# Designing a minibinder for an AsnC-type helix-turn-helix protein

The target is an HTH AsnC-type domain-containing protein from the bacterial family Rhodospirillaceae. Its binding site consists mainly of an exposed β-strand, the loop that follows it and a neighboring helix. A 75-residue minibinder meets this site with its third strand and second helix.

Target sequence: MTQRTSLDDTDRRLLGLLDQNAREPTASLARKIGLSRSATQERIARLERDGVIAGYTLRWGTGEAPEGLLAHVFLSLDARAGTSLPQALRTRAEVKRCHTVSGEFDMMLLVAVAGPKALDRLLDDIGRSPGVRRTQSAVVLDMKFERG

Starting binder sequence: DFEALLRRLRRRLRGSDVELDGESSEDLWFFELRFPSGRRRLQIIAPDDDDNRDRAVRVLEEFVDYLNARARRDR

A model of the two together, with the target as the first chain:
């Protein structure tokens, strides 16, 4: 759990610029927020240290990747699930998102796998986890867009 | 044709313990693979859009092929 951080307006501006382009050069960021390069680097380092920036990743081009299947997986859970299921799922690289939700289901995942065999094995593993009553999955056919 | 596709894919799954259901409407083609005990369901939902329908059919056929092959191994 990251400690709570007080963000000023310059921090928010900087985060917005990095959210649009995490590879924007520090000199360019500094000009846009009105600070020196070194002051800008120090703010970024603090935001990373404080966990406001949890990390960086890449976004694949349309039609390039990830190759294979994306699926939303909805889980119905009972009391045996406890708090250990999200921790177990965190260790699985295939599980890209894990949310508790309101409504008919208790938890929703986004998974990315190579194909039907990998999805079958992943869903079998999840379904055998203590407290998972049932799963319902929907394959993503096309990603129309994605933000942030 | 939706009904012909559904019949063909169901025939390919006869050796499997997974059942395929489907429904078409004005706006959607809906497919569902139901696994034993009813505890696991996998849905492929294609809006009324030629590209998404083609992709849904391709994905569904890949699943049916895999499930058929899985059934042969598990005999």
């Amino acid at each position: 759990m990251t400690q709570r951080t007080s963000l000023d307006d310059t921090d928010r501006r900087l985060l917005g610029l990095l959210d649009q382009n995490a590879r924007e050069p520090t000199a360019s960021l500094a000009r846009k927020i009105g600070l020196s390069r070194s002051a800008t680097q120090e703010r970024i380092a603090r935001l990373e240290r404080d966990g406001v920036i949890a990390g960086y990743t890449l976004r694949w081009g349309t039609g390039e990747a990830p190759e294979g299947l994306l699926a939303h997986v909805f889980l119905s859970l009972d009391a045996r699930a406890g708090t250990s299921l999200p921790q177990a799922l965190r260790t699985r690289a295939e599980v890209k998102r894990c949310h508790t939700v309101s409504g008919e289901f208790d938890m929703m995942l986004l998974v990315a796998v190579a194909g039907p065999k990998a999805l079958d094995r992943l869903l079998d593993d999840i379904g055998r986890s203590p407290g998972v009553r049932r799963t319902q999955s929907a394959v993503v056919l096309d990603m129309k867009f994605e933000r942030g | 044709d939706f009904e012909a596709l559904l019949r063909r894919l169901r025939r390919r799954l006869r050796g499997s313990d997974v059942e395929l259901d489907g429904e078409s409407s004005e706006d959607l083609w809906f497919f569902e693979l139901r696994f034993p005990s009813g505890r696991r369901r996998l849905q492929i939902i294609a809006p009324d859009d030629d590209d998404n329908r083609d992709r849904a059919v391709r994905v569904l056929e890949e699943f049916v092929d895999y499930l058929n092959a899985r059934a042969r191994r598990d005999r």

All structures and effects described here come from computational prediction of the complex, and none is measured. Each round places mutations in the binder and compares the result with the parent sequence, meaning the best design so far.

## The binder's helix and pairing strand

What does F63->L/Y66->D do? Both aromatic residues lie on the binder's second helix. F63 rests against target L69, P116 and L119, while Y66 lies on target P116, K117 and D120 and hydrogen-bonds to D120. Predicted binding is reduced, and the parent sequence stays. L63 reaches only target P116. D66 forms a salt bridge with target R121 but brings negative charge close to D120. Lost aromatic packing and charge repulsion probably both contribute.

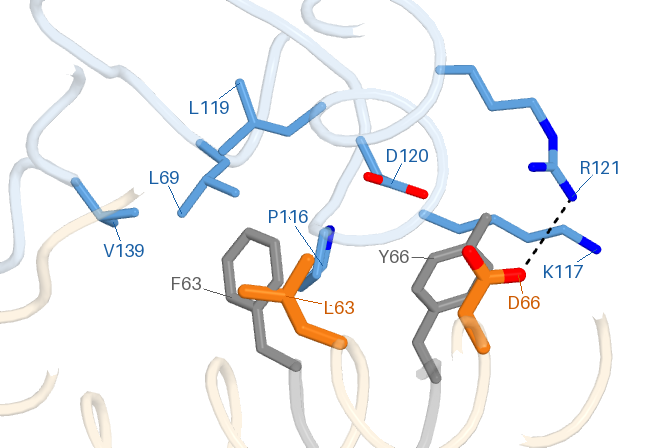
F63->L/Y66->D near target L69, P116, K117, L119 and D120, with old side chains in gray, new ones in orange and target residues in blue. The close-ups each come from a single predicted structure, whose polar contacts are dashed; some don't hold up in repeat predictions, and the text doesn't count them.

How does Y66->S/R70->L fare? Y66 and R70 both engage target D120 from the helix, by a hydrogen bond and a salt bridge respectively. The pair is predicted to be severely damaging and is dropped. No reliable placement of the binder emerges. Serine is too short to replace the ring and leucine has no charge, so the helix may lose its hold on this patch.

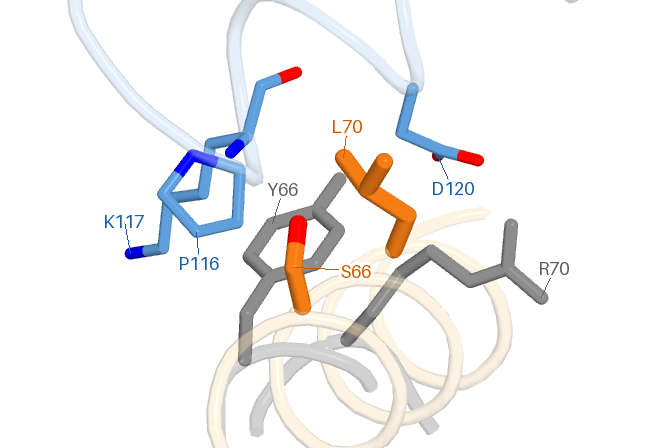
Y66->S/R70->L beside target P116, K117 and D120.

What follows from R39->I/Q43->R on the third strand? R39 hydrogen-bonds to the backbone of target G127, V132 and R133, and Q43 lies against target Q136. Both also pair with the target strand through their backbones. The calculation disfavors this variant, so it is set aside. Strand pairing survives and R43 adds a hydrogen bond to target Q136, while I39 lacks the old side-chain bonds. These contacts do not establish which mutation is responsible.

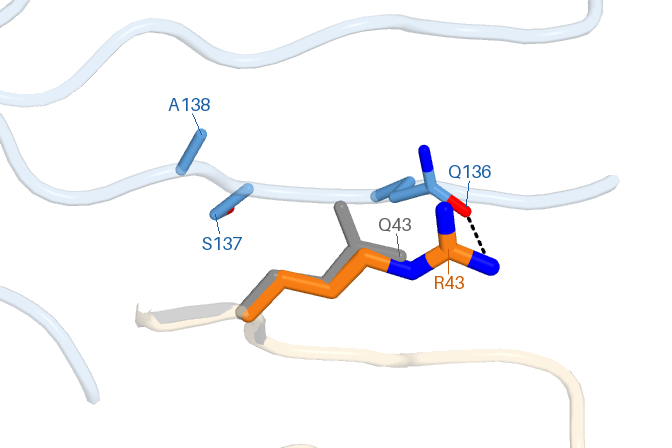
Q43->R beside target Q136, S137 and A138.

What happens with R41->H/A56->D? Strand residue R41 makes backbone hydrogen bonds with target T135 and S137, and helix residue A56 touches target L141. Predicted affinity is far lower, and the parent sequence is retained. The binder's position becomes uncertain. Pressing a charged aspartate against a leucine is a plausible cost, although the histidine's share is unknown.

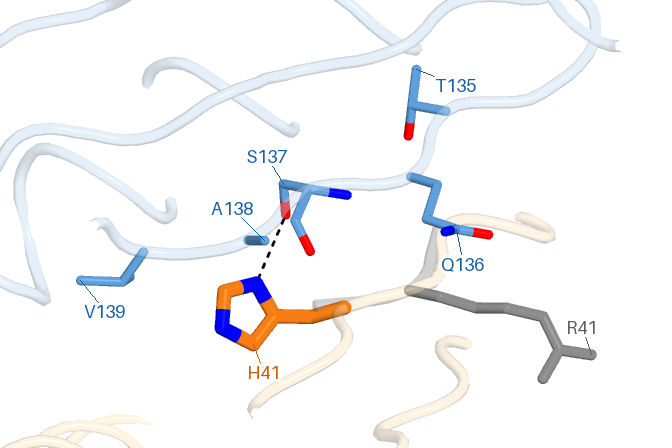
R41->H with target T135 through V139.

And R41->A/L42->V? Next to the backbone bonds of R41, L42 fits against target S137 and V139. This combination is predicted to be very harmful and is discarded. The modelled complex is too uncertain to show contacts. Valine may be too short to fill the leucine's space, and alanine favors strands only weakly, but the two effects cannot be separated.

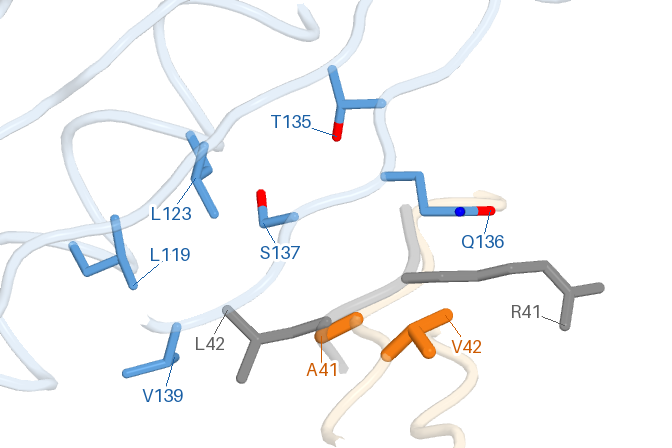
R41->A/L42->V, laid onto the parent's pose, near target L119, L123, S137 and V139.

## The strand, its flanking loop and the adjacent helix

What is the effect of R41->I/E62->R? R41 holds the target strand through its backbone alone, and helix residue E62 only grazes target P116. Predicted binding is improved, and this variant becomes the parent sequence. I41 keeps the pairing and adds contact with target Q136, R62 settles against target P116, and binder Q43 gains a hydrogen bond to Q136. Either isoleucine's strand preference or arginine's longer reach could help.

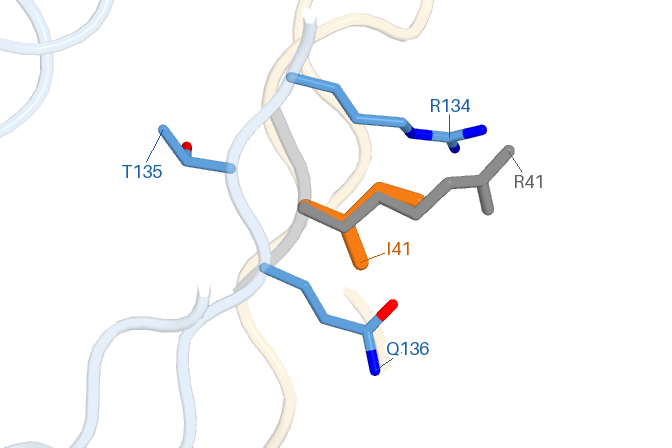
R41->I beside target R134, T135 and Q136.

How does G38->K/P47->E compare? G38, in the loop before the binder's strand, brushes target R134, while P47 at the strand's far end has no lasting target contact. The calculation favors the pair, and both mutations are carried forward. K38 forms salt bridges with target D120 and D124, and binder R40 now reaches D124 as well. E47 stays clear of the target. Charge complementarity at the acidic helix is the likely benefit, though the lysine is not tested alone.

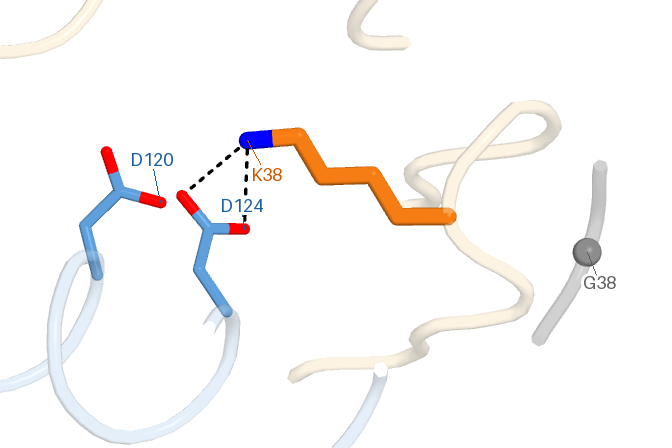
G38->K with target D120 and D124, the old binder laid onto the new pose.

What comes of R39->N/Q43->L? In the new parent sequence, R39 bonds to the backbone of target R133 and leans on R134, while Q43 hydrogen-bonds to target Q136. Predicted binding is essentially unchanged, so the mutations are not adopted. Both side-chain hydrogen bonds disappear, but the packing and backbone pairing persist, which suggests those bonds add little.

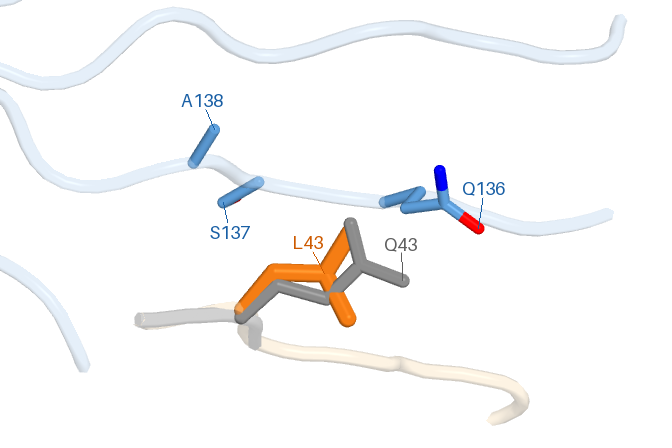
Q43->L beside target Q136, S137 and A138.

What does D50->P/A56->G bring? D50, at the start of the second helix, makes no regular contact with the target, and A56 meets target L141. The pair is predicted to be tolerated, without displacing the parent sequence. P50 also sits apart from the target, and G56 only skims L141. The alanine's small contact appears dispensable.

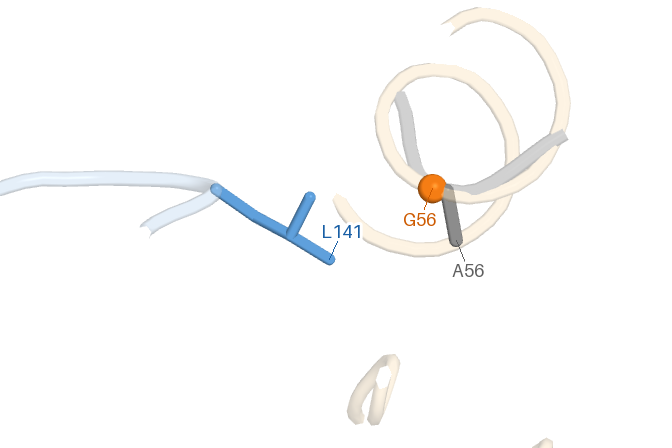
A56->G next to target L141.

Where does R39->N/R70->K lead? R39 contacts target R133 and R134, and R70 forms a salt bridge with target D120. Predicted affinity is about the same, and the parent sequence stands. N39 keeps its contact with R134, while K70 is only loosely in touch with D120. Binder K38, R40 and Y66 still serve that aspartate, perhaps making this bridge redundant.

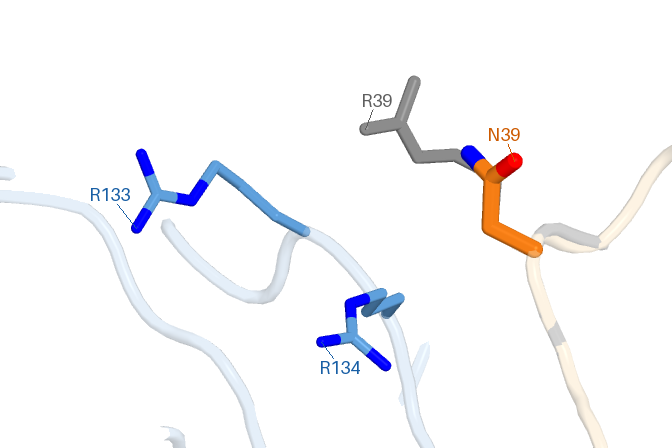
R39->N beside target R133 and R134.

What about R39->G/I41->T? These strand side chains rest on target R134 and Q136, respectively. The exchange is predicted to be harmless but offers no gain, and is not kept. Both side-chain contacts vanish, while the backbone bonds to target T135 and S137 remain. At these two positions, the main chain seems to do most of the work.

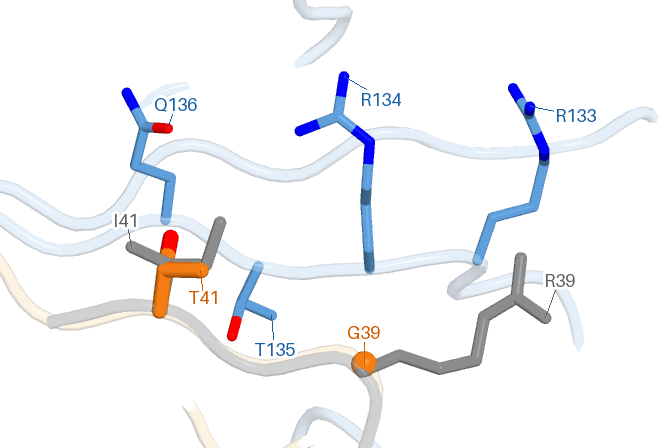
R39->G/I41->T along target R133 through Q136.

## Around target L69 and L141

How does the complex respond to Q43->L/V59->Q? Q43 bonds to target Q136, and helix residue V59 nestles against target L69 and L141. Predicted binding is sharply reduced, and the variant is rejected. The binder shifts: L43 loses its strand pairing and moves onto target V139 and L141, Q59 makes only glancing contacts, and K38 loses its salt bridges. Since Q43->L was tolerated earlier, the likelier cause is a longer, polar side chain at hydrophobic position 59.

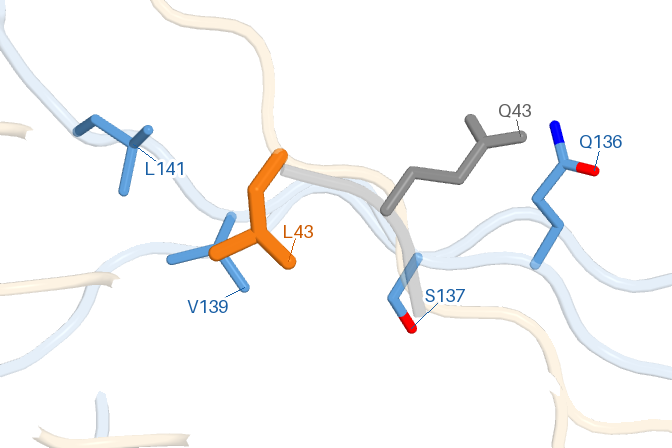
Q43->L among target Q136, S137, V139 and L141.

What results from N52->G/R58->A? On the binder's helix, N52 touches target L141, whereas R58 has no consistent target partner. The calculation shows no clear preference, leaving the parent sequence in place. Neither new residue engages the target, and contacts from binder A56 to target L141 and from V59 to target L69 also lapse. This edge of the interface can apparently loosen somewhat.

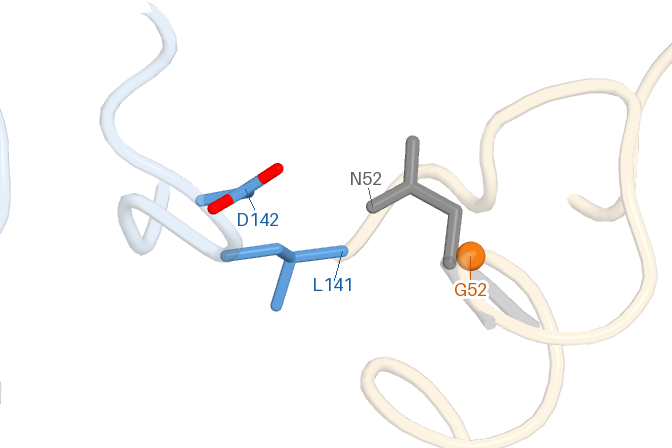
N52->G near target L141 and D142.

What does R39->L/A46->G do to the strand? R39 lies by target R133 and R134, and A46 is just within reach of target L141. Predicted binding holds level, so nothing is carried forward. L39 keeps the R134 contact and the pairing, though binder I44 and A56 lose touch with L141. With asparagine, glycine and leucine all tolerated at 39, the earlier R39->I/Q43->R result may reflect R43, the isoleucine itself or the different parent.

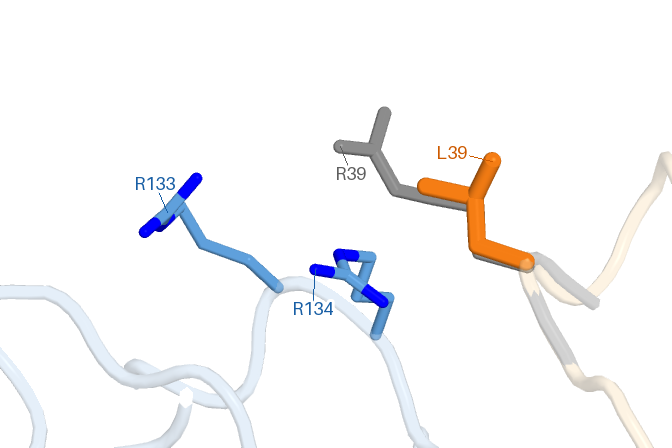
R39->L beside target R133 and R134.

## The target's helix and strand edge

How does R40->M/A56->I turn out? Strand residue R40 forms salt bridges with target D120 and D124, bonds to the D120 backbone and lies against L123. A56 touches target L141. The calculation strongly disfavors the pair, and it is dropped. M40 keeps only the L123 contact. I56 still meets L141, but binder V59 loses target L69. Missing charge at 40 and crowding at 56 could each contribute.

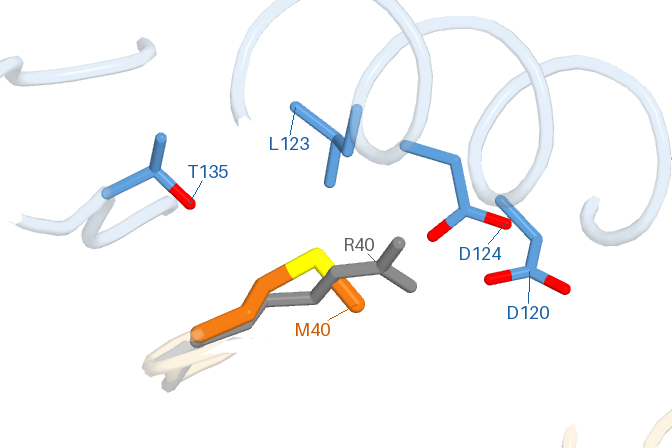
R40->M among target D120, L123, D124 and T135.

What is the outcome of K38->W/R39->M? K38 bridges target D120 and D124, and R39 contacts target R133 and R134. Predicted affinity falls steeply, so the parent sequence remains. No dependable bound arrangement is found. Position 39 accepts several other residues, which casts suspicion on the bulky, uncharged tryptophan. Charge loss alone seems insufficient, because the starting design has glycine at 38.

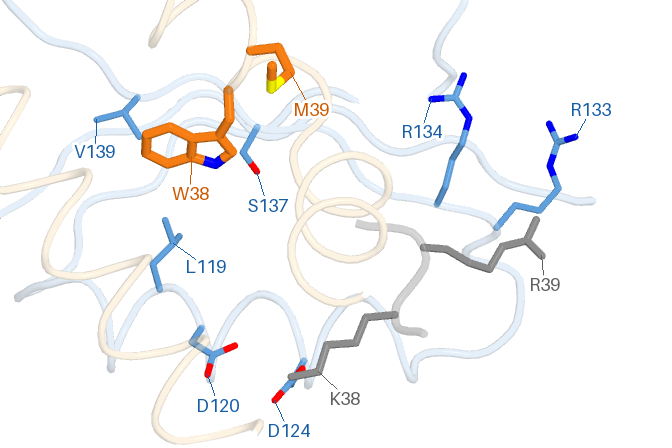
K38->W/R39->M, laid onto the parent's pose, near target D120, D124, R133 and R134.

How does K38->E/L42->A perform? K38 pairs with the two aspartates of the target helix, and L42 sits against target S137 and V139. The pair is predicted to be highly damaging and is discarded. E38 puts negative charge beside target D120 and D124, binder R40 loses its bridge to D124, and A42 scarcely reaches S137. Repulsion and a packing gap probably act together.

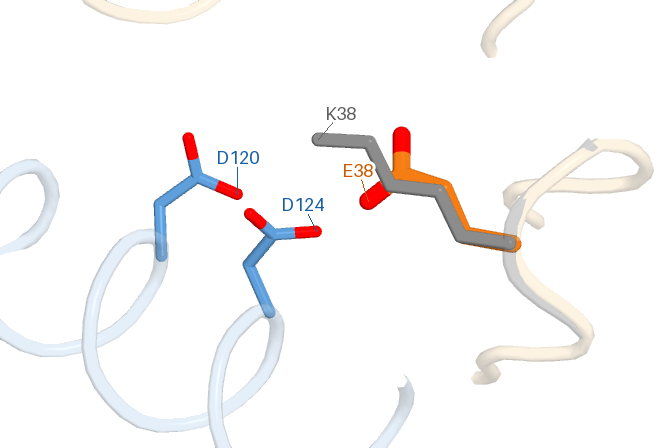
K38->E facing target D120 and D124.

What happens with I41->R/N52->G? I41 rests on target Q136 while pairing with the target strand, and N52 touches target L141. Predicted binding is effectively unchanged, and the parent sequence is kept. R41 preserves the pairing without the Q136 contact, and G52 leaves L141. Because restoring arginine costs little, the gain from R41->I/E62->R may owe more to R62, although no variant isolates it.

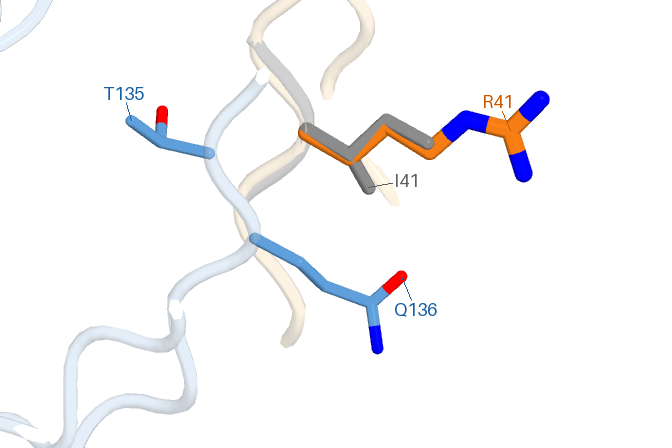
I41->R beside target T135 and Q136.

## What the target asks of a binder

The best design carries G38->K/R41->I/P47->E/E62->R. It has a confidently modelled interface and higher predicted affinity than the starting binder.

Final binder sequence: DFEALLRRLRRRLRGSDVELDGESSEDLWFFELRFPSKRRILQIIAEDDDDNRDRAVRVLERFVDYLNARARRDR

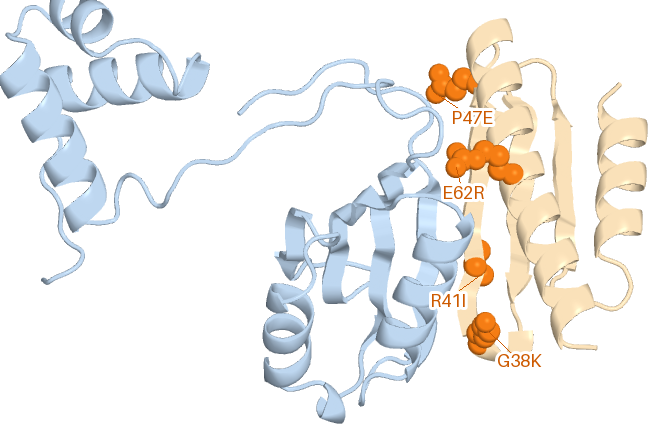
The final complex, with the target in pale blue, the binder in pale orange and side chains that differ from the start as orange spheres.

The predictions favor a binder strand whose positions 39, 41 and 43 pair through their backbones with target T135, S137 and V139. Several side chains are tolerated at these positions, provided the pairing holds. Beside them, leucine at 42 is preferred against target S137 and V139, as both variants that shorten it are strongly disfavored.

At target D120 and D124, the calculations favor positive charge, supplied by binder K38 and R40, with arginine or lysine at 70. On the binder's helix, they favor a small residue at 56, a compact hydrophobic one at 59, and aromatic rings at 63 and 66 to cover target L69, P116, K117 and L119. Arginine at 62 suits the surface around target E67 and P116.

Because the mutations come in pairs, these individual preferences are inferences. The predictions argue against acidic residues facing the target's aspartates, tryptophan at 38, an uncharged residue at 40, bulk or charge at 56, a polar residue at 59, and smaller side chains at 42, 63 and 66.